Target: Type II toxin-antitoxin system HicB family antitoxin, from Fusobacterium necrophorum: MKIIKQIVVFEKENNGYYVFLPEYPDIFTGGGPSKEDARYMIKDRLCCEVFWNQKFPLVTNKTIDDYKNNISKDCFIEEICFYYDIFVKKHWK

Starting design, a nanobody numbered sequentially along its chain: QVQLQESGGGLVQAGSSLRLACAATGSTFNIKSIGWYRQAPGKQRGMVAIIIGRGFLVYADSVKGRFTISRDNAKNTVYLQMNSLKPEDTATYYCHAIKAYSSYYGGTYTDYWGQGTQVTVSS

In silico complex, binder last:
């Protein structure tokens, strides 16, 4: 059972969010209109990364505090933590 | 299509400054990130500094406090101000941009690379 734990930034847009990993900035997605839809989308993108990249670090050593001074007022940061195998079993059919 | 053209590289002494520019042309609408990578001989290409979205800045630890990335949206140009240069900064510097699809299925994007500009820092 693989756990994924990463810091994720959500930038507000007109119809949702631009969502990215500040530690790995080529990992991003669009999501929305709700925050929960945006969280789903970045979890899916992370699962794609883990599936194709066997060396991708699953658990970051970064915290929200490492990035809080980089935040504009249009952004918020979350620590996203979930099980890869549960997500894939539920959503990838 | 997006085309990226780097300029501003050269040979300088340690402690000097250089300013790189990356001009973006073509279909530059919806660029979600743009920035700089570098590759020294025998090394993997690594991130230097990136602007994400409306202005989220990310720097490699090795350049924090010495390098500053900035963007001029009117000119579609991104700059890298490199101060206090060290021999370890010697590399080919590449501009990189990500143009994202407006979609909800993650991992859909197109990336673009410039041809690179050489920076050589002598002792």
């Amino acid at each position: 059972m693989k756990i994924i734990k990463q810091i994720v930034v959500f930038e507000k847009e007109n119809n949702g969010y631009y969502v990215f990993l500040p530690e790995y900035p080529d990992i991003f997605t669009g999501g929305g209109p709700s925050k929960e839809d945006a969280r789903y989308m970045i979890k899916d993108r992370l699962c794609c990364e883990v599936f194709w990249n066997q060396k991708f670090p699953l658990v970051t050593n970064k915290t929200i505090d490492d990035y809080k001074n980089n935040i504009s007022k249009d952004c918020f940061i979350e620590e996203i933590c979930f099980y890869y195998d549960i997500f894939v079993k539920k959503h990838w059919k | 299509q997006v085309q990226l053209q780097e300029s501003g590289g050269g040979l300088v002494q340690a402690g000097s400054s250089l300013r790189l520019a990356c001009a973006a042309t073509g279909s530059t609408f919806n660029i979600k990130s743009i920035g700089w990578y570098r590759q020294a001989p025998g090394k993997q290409r690594g991130m230097v500094a990136i602007i994400i979205g409306r202005g989220f800045l990310v720097y490699a630890d090795s350049v924090k406090g010495r390098f500053t990335i900035s963007r001029d949206n009117a000119k579609n140009t991104v700059y890298l101000q490199m101060n206090s240069l060290k021999p370890e900064d010697t590399a080919t510097y590449y501009c990189h941009a990500i143009k994202a699809y407006s979609s909800y299925y993650g991992g859909t994007y197109t990336d673009y690379w410039g041809q690179g500009t050489q920076v050589t820092v002598s002792s």

Every verdict on binding here is a prediction drawn from the score of a modelled interface; structures and outcomes alike are computed, not measured.

### Step 1: K32F + R54Y

How does the starting nanobody, the first working design, fare with K32F in CDR1 and R54Y in CDR2?

Result: Predicted affinity falls sharply, and the working design stays as it is. In it, Lys32 forms a salt bridge with the target's Glu13 and rests against Tyr18. Arg54 pairs with the target's Asp74 and hydrogen-bonds to the backbone of Lys12, while its own backbone bonds to Glu11. The variant has no reliably modelled placement, so its new contacts can't be read. A likely reason is that both replacements remove a positive charge facing acidic residues; the pair doesn't show which matters more.

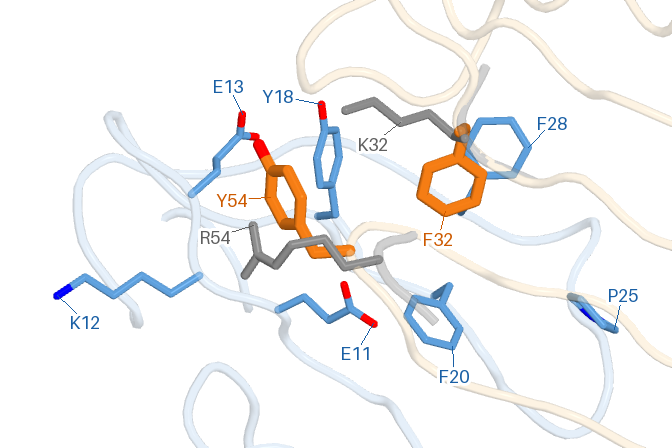
Close-up of K32F + R54Y, with the old side chains gray, the new ones orange and target residues including Glu11, Glu13 and Tyr18 blue. The close-ups each come from a single predicted structure, whose polar contacts are dashed; the discussion ignores those that don't recur across predictions.

### Step 2: I50V + V58F

What do two nonpolar replacements in CDR2, I50V and V58F, do to the working design?

Result: The modelled interaction is about as strong as before, so neither replacement is kept. Val50 still touches the target's Pro25, as Ile50 did. Phe58 reaches Phe20, Pro22, Tyr67 and Asn70, where Val58 only grazed Pro22. But the binder shifts: Ile52 loses Tyr18, Phe56 loses Val9, and the backbone of Arg54 loses its hydrogen bond to Glu11. The gains and losses may roughly cancel.

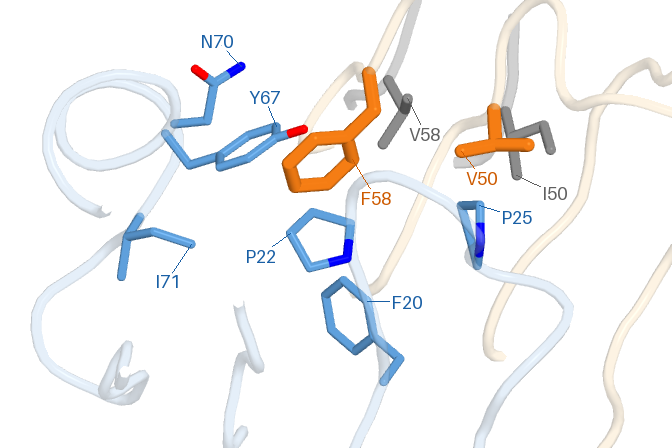
Close-up of I50V + V58F with the target's Phe20, Pro22, Pro25 and Tyr67 among the residues drawn.

### Step 3: G55S

Gly55, in CDR2, has no steady contact with the target. What does G55S change?

Result: The variant is expected to be a stronger binder and becomes the working design. Ser55 comes near the target's Glu11, Asn70 and Ser72, though only lightly. Elsewhere Lys32 gives up its salt bridge with Glu13 and lies against Phe28, while Ile98 now meets Pro25. A small polar side chain plausibly suits these polar neighbours, but such light contacts explain the gain only in part.

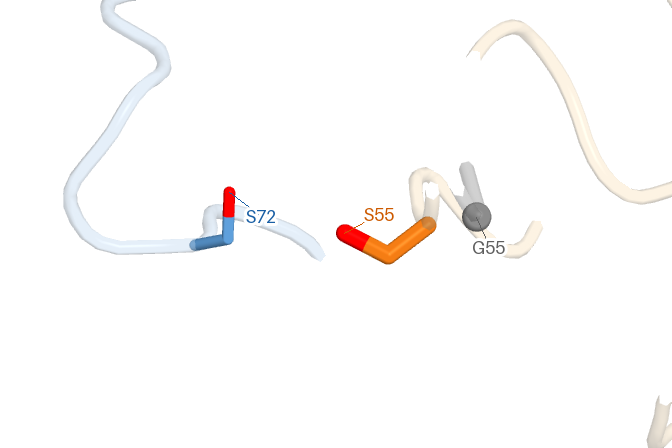
Close-up of G55S with the target's Ser72.

### Step 4: R54N

Position 54 is now changed alone. What follows from R54N in CDR2?

Result: By the score, this variant is far inferior, and the working design keeps Arg54. That arginine forms salt bridges with the target's Glu11 and Asp74 and hydrogen-bonds to the backbone of Lys12. With Asn54 the model finds no dependable placement. Asparagine is polar but shorter and uncharged, so it probably can't replace arginine's pull on the two acids.

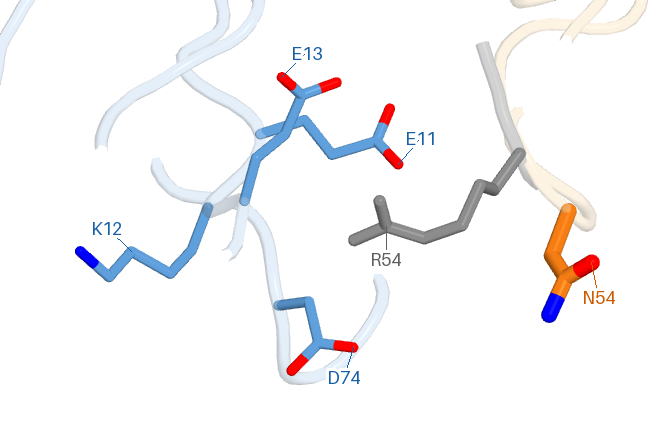
Close-up of R54N with the target's Glu11, Lys12, Glu13 and Asp74.

### Step 5: G107T

Gly107 lies in CDR3, lightly brushing the target's Phe28 and Arg45. How does G107T score?

Result: It is expected to be a weaker binder, so Gly107 stays. Thr107 has no steady contact, and the whole binder shifts. Lys32 gains salt bridges with Glu11 and Glu13 but leaves Phe28, Ile52 leaves Pro22, and the backbone of Arg54 loses its bond to Glu11. Threonine's extra bulk may disturb the fit of the loop, though the contacts don't prove it.

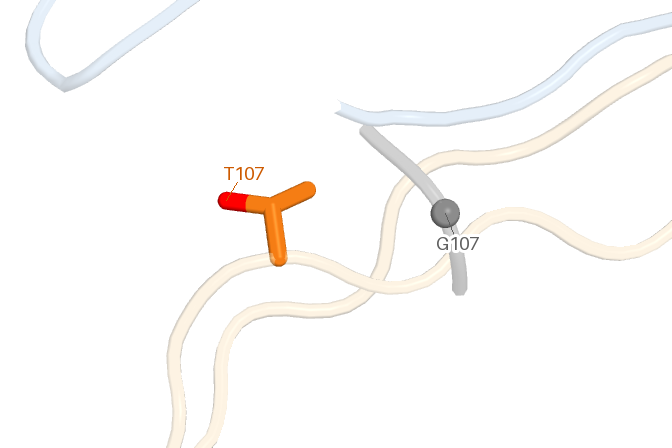
Close-up of G107T, with the old binder laid onto the new pose and no target residue close enough to be drawn.

### Step 6: R54F + I98S

What happens when R54F in CDR2 is joined by I98S in CDR3?

Result: Predicted affinity drops steeply, and neither replacement is carried forward. Arg54 had its salt bridges with the target's Glu11 and Asp74; Ile98 had rested against Pro25 and Asp26. No trustworthy placement emerges for the variant. Phenylalanine has no charge to offer the acids, which may account for much of the loss, but the share due to Ser98 is unknown.

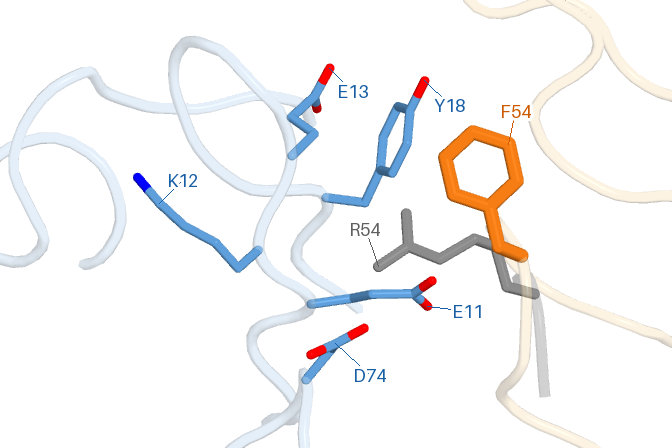
Close-up of R54F with the target's Glu11, Glu13, Tyr18 and Asp74 among the residues drawn.

### Step 7: R54W + F56V

Does the working design tolerate R54W + F56V, both in CDR2?

Result: The modelled interaction gets much weaker, and the working design is unchanged. Phe56 had filled a largely nonpolar patch of the target, touching Val9, Phe20, Pro22, Tyr67, Asn70 and Ile71, while Arg54 held Glu11 and Asp74. The variant's placement is too uncertain to read. Tryptophan lacks the positive charge and valine is smaller than phenylalanine; either could contribute, and the pair doesn't separate them.

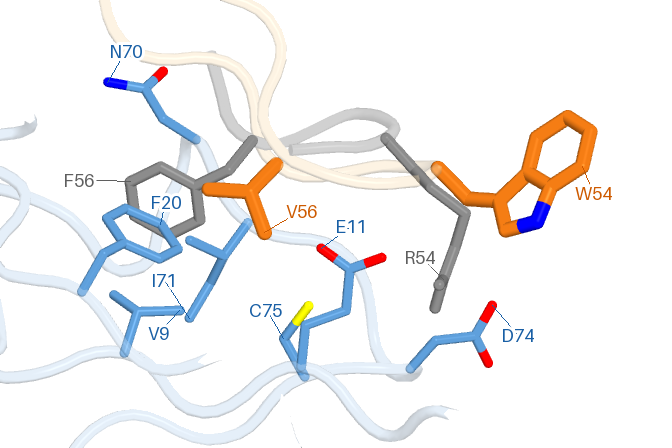
Close-up of R54W + F56V with the target's Val9, Glu11, Phe20 and Asp74 among the residues drawn.

### Step 8: Y109A

Tyr109, in CDR3, hydrogen-bonds to the target's Asp26 and lies against Phe28. What does Y109A do?

Result: Predicted affinity holds about level, and Tyr109 is retained. Ala109 still touches Phe28 but loses Asp26 altogether. The tyrosine's hydrogen bond therefore seems to add little in this model.

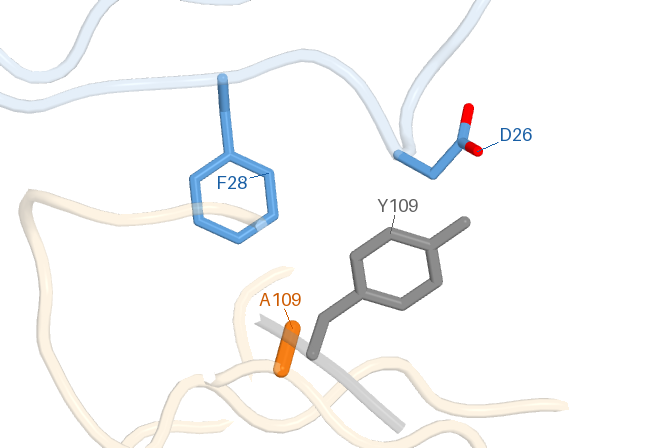
Close-up of Y109A with the target's Asp26 and Phe28.

### Step 9: I98R

Ile98, in CDR3, sits against the target's Pro25 and Asp26. What comes of putting a positive charge there with I98R?

Result: This variant is inferior by the score, and Ile98 remains. Arg98 does form a salt bridge with Asp26 and touches Phe28, but contact with Pro25 is gone. The binder also shifts, and Lys32 leaves Phe28 while Ile52 leaves Pro22. The new charge pair apparently doesn't repay the lost nonpolar contact.

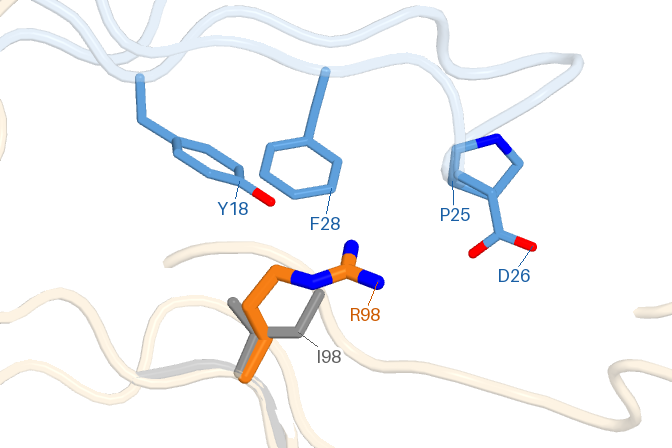
Close-up of I98R, with the old binder laid onto the new pose and the target's Tyr18, Pro25, Asp26 and Phe28.

### Step 10: K32R

How does K32R, one positive side chain for another in CDR1, compare?

Result: It scores about the same, so Lys32 is kept. Arg32 still rests against the target's Tyr18 and Phe28, and adds a salt bridge with Glu13. With the positive charge preserved, little change is plausible; the extra salt bridge brings no clear predicted benefit.

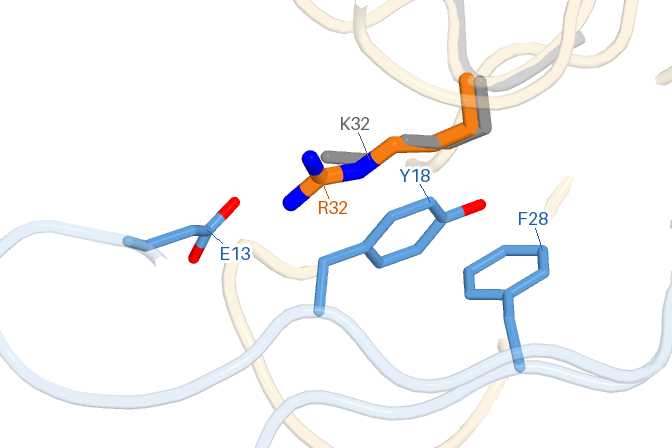
Close-up of K32R with the target's Glu13, Tyr18 and Phe28.

### Step 11: S33A + Y109K

What is the effect of S33A in CDR1 together with Y109K in CDR3?

Result: Predicted affinity rises, and both replacements enter the working design. Lys109 forms a salt bridge with the target's Asp26 and keeps Phe28, where Tyr109 had a hydrogen bond to that acid. Ser33 only brushed Pro25, and Ala33 has no steady contact. Ser103 also gains a backbone bond to Gly30. Opposite charges at Asp26 offer a likely reason, though the pair leaves the credit shared.

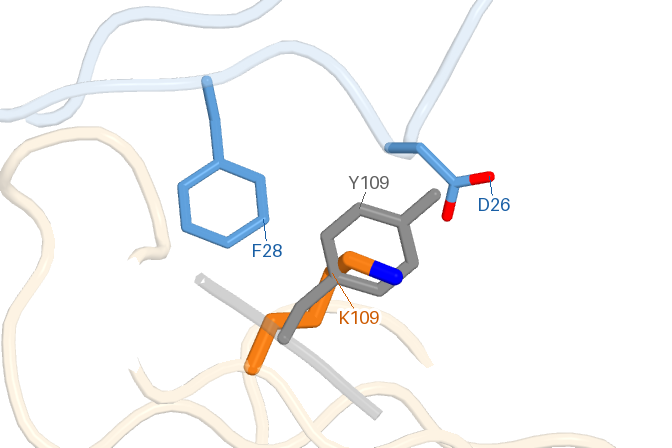
Close-up of Y109K with the target's Asp26 and Phe28.

### Step 12: I50D + S103T

What if I50D in CDR2 is combined with S103T in CDR3?

Result: The variant is expected to be a far weaker binder, and the working design stands. Ile50 had touched the target's Pro25, and Ser103 had shared a backbone hydrogen bond with Gly30. The variant's placement can't be trusted. A charged aspartate is a poor match for the nonpolar Pro25, a probable factor, but Thr103 can't be cleared of blame.

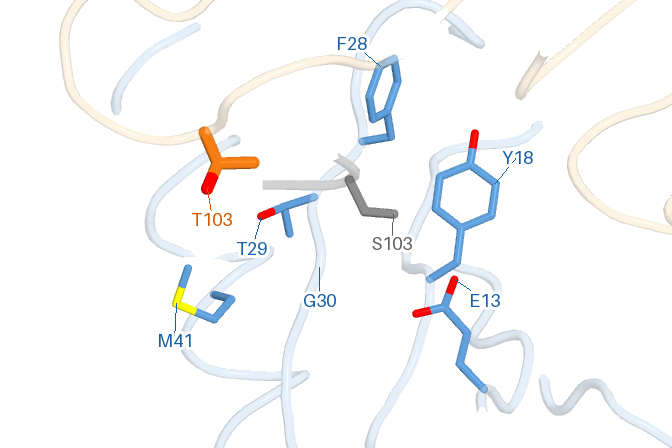
Close-up of S103T, with the variant laid onto the earlier design's pose and the target's Glu13, Tyr18, Phe28 and Gly30 among the residues drawn.

### Step 13: Y104T + Y105W

Two neighbouring tyrosines in CDR3 are replaced by Y104T + Y105W. How does the variant compare?

Result: The modelled interaction gets weaker, and both tyrosines stay. Tyr104 had lain against the target's Gly30 and Met41; Thr104 has no steady contact. Tyr105 had touched Met41, Asp44 and Arg45 and hydrogen-bonded to Asp44, whereas Trp105 meets only Gly30. The lost contacts fit the decline, without showing which replacement costs more.

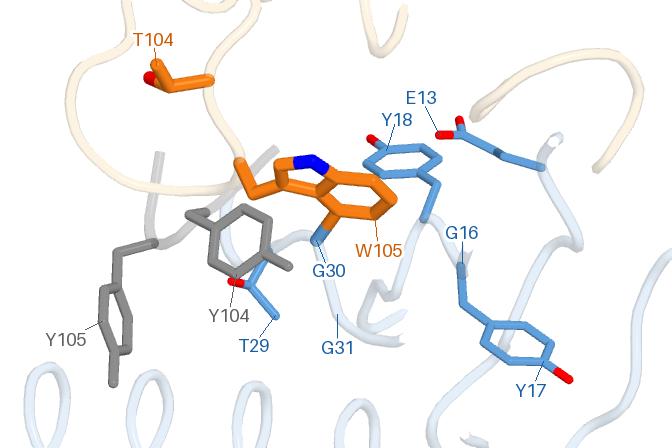
Close-up of Y104T + Y105W, with the old binder laid onto the new pose and the target's Glu13, Tyr18, Thr29 and Gly30 among the residues drawn.

### Step 14: L57P + Y101D

How does the working design respond to L57P in CDR2 and Y101D in CDR3?

Result: It becomes superior by the score, and both replacements are carried forward. The backbone of residue 57 keeps its hydrogen bond to the target's Asn70, and Pro57 now also rests against that residue. Position 101 has no steady contact before or after. Elsewhere, the binder's Asp61 gains a salt bridge with the target's Lys62. These modest changes don't fully explain the gain or assign it to one replacement.

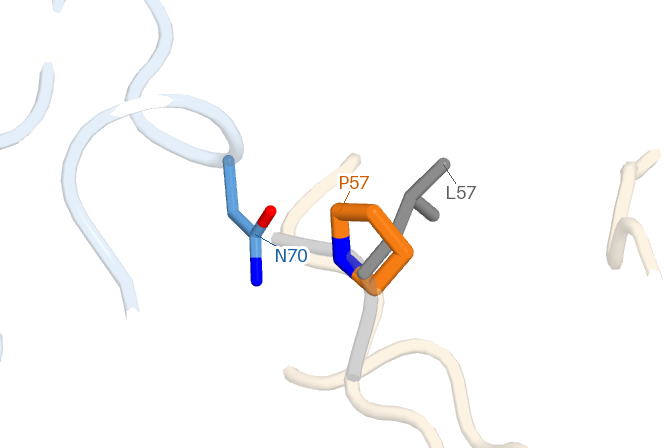
Close-up of L57P with the target's Asn70.

### Step 15: K32L + S103M

What do K32L in CDR1 and S103M in CDR3 do together?

Result: Predicted affinity falls heavily, and the working design is unchanged. Leu32 still touches the target's Tyr18 and Phe28, but the backbone bond to Tyr18 disappears. Met103 keeps its backbone bond to Gly30 yet loses the hydrogen bond Ser103 made to Glu13. Both new side chains are nonpolar near an acid, a plausible handicap that can't be divided between them.

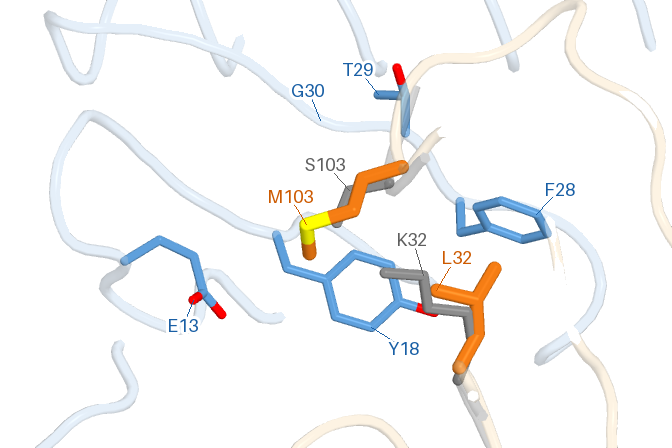
Close-up of K32L + S103M with the target's Glu13, Tyr18, Phe28 and Gly30 among the residues drawn.

### Step 16: I98R + S102A

I98R is tried on the present working design, now with S102A beside it in CDR3. Where does that lead?

Result: The pair is predicted to bind less well, and neither replacement is kept. Arg98 again pairs with the target's Asp26 and touches Phe28, but Ile98's contact with Pro25 is lost. Residue 102 makes only slight contact either way. As before, the salt bridge seems not to make up for the nonpolar contact; Lys109 already pairs with Asp26.

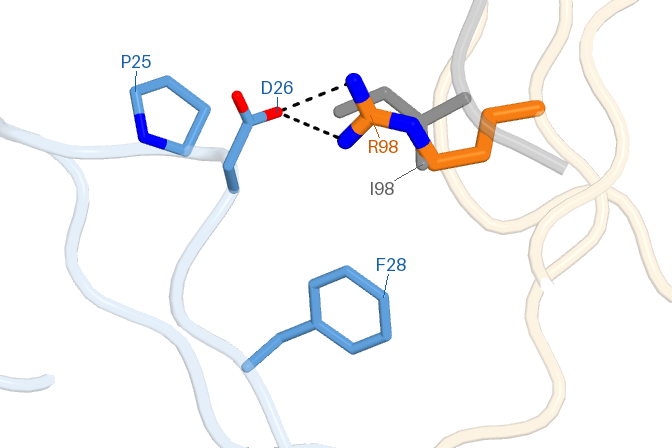
Close-up of I98R with the target's Pro25, Asp26 and Phe28.

### The best design

Which design leads overall? It is the working design from step 14, carrying S33A, G55S, L57P, Y101D and Y109K, and it is predicted to bind far more strongly than the start: QVQLQESGGGLVQAGSSLRLACAATGSTFNIKAIGWYRQAPGKQRGMVAIIIGRSFPVYADSVKGRFTISRDNAKNTVYLQMNSLKPEDTATYYCHAIKADSSYYGGTKTDYWGQGTQVTVSS

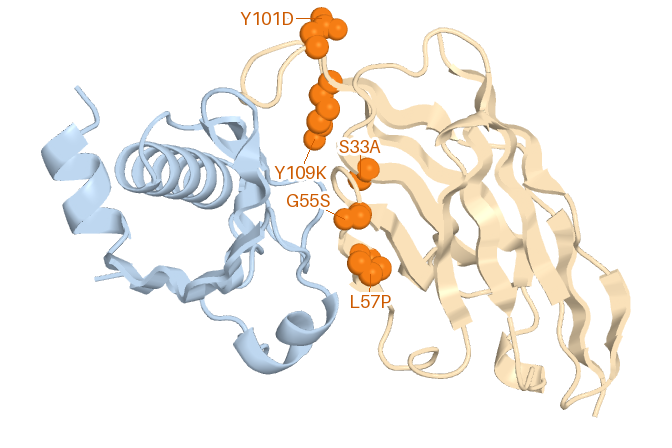
The whole final complex, with the target pale blue, the binder pale orange and the side chains that differ from the start shown as orange spheres.

### What does this target want from a binder?

The predictions favor arginine at position 54, facing the target's Glu11 and Asp74. Asparagine alone is costly there, and tyrosine, phenylalanine and tryptophan all appear in failing pairs. Position 32 accepts lysine or arginine; phenylalanine and leucine fare badly, though only in company. At 109, lysine opposite Asp26 looks favorable, while alanine roughly matches tyrosine.

Nonpolar side chains suit the surface around Pro25. Isoleucine is preferred to arginine at 98, and isoleucine or valine seems acceptable at 50, where aspartate is suspect. Phe56 covers the patch from Val9 to Ile71, and its only tested replacement, valine, came with the loss of Arg54.

Small residues are favored at some positions: serine at 55, glycine rather than threonine at 107 and, less certainly, proline at 57 and serine at 103. Tyr104 and Tyr105 are best kept together, since only their joint replacement was tried. Above all, the predictions advise against giving up positive charge near the target's acids, or trading a nonpolar contact at Pro25 for a new salt bridge.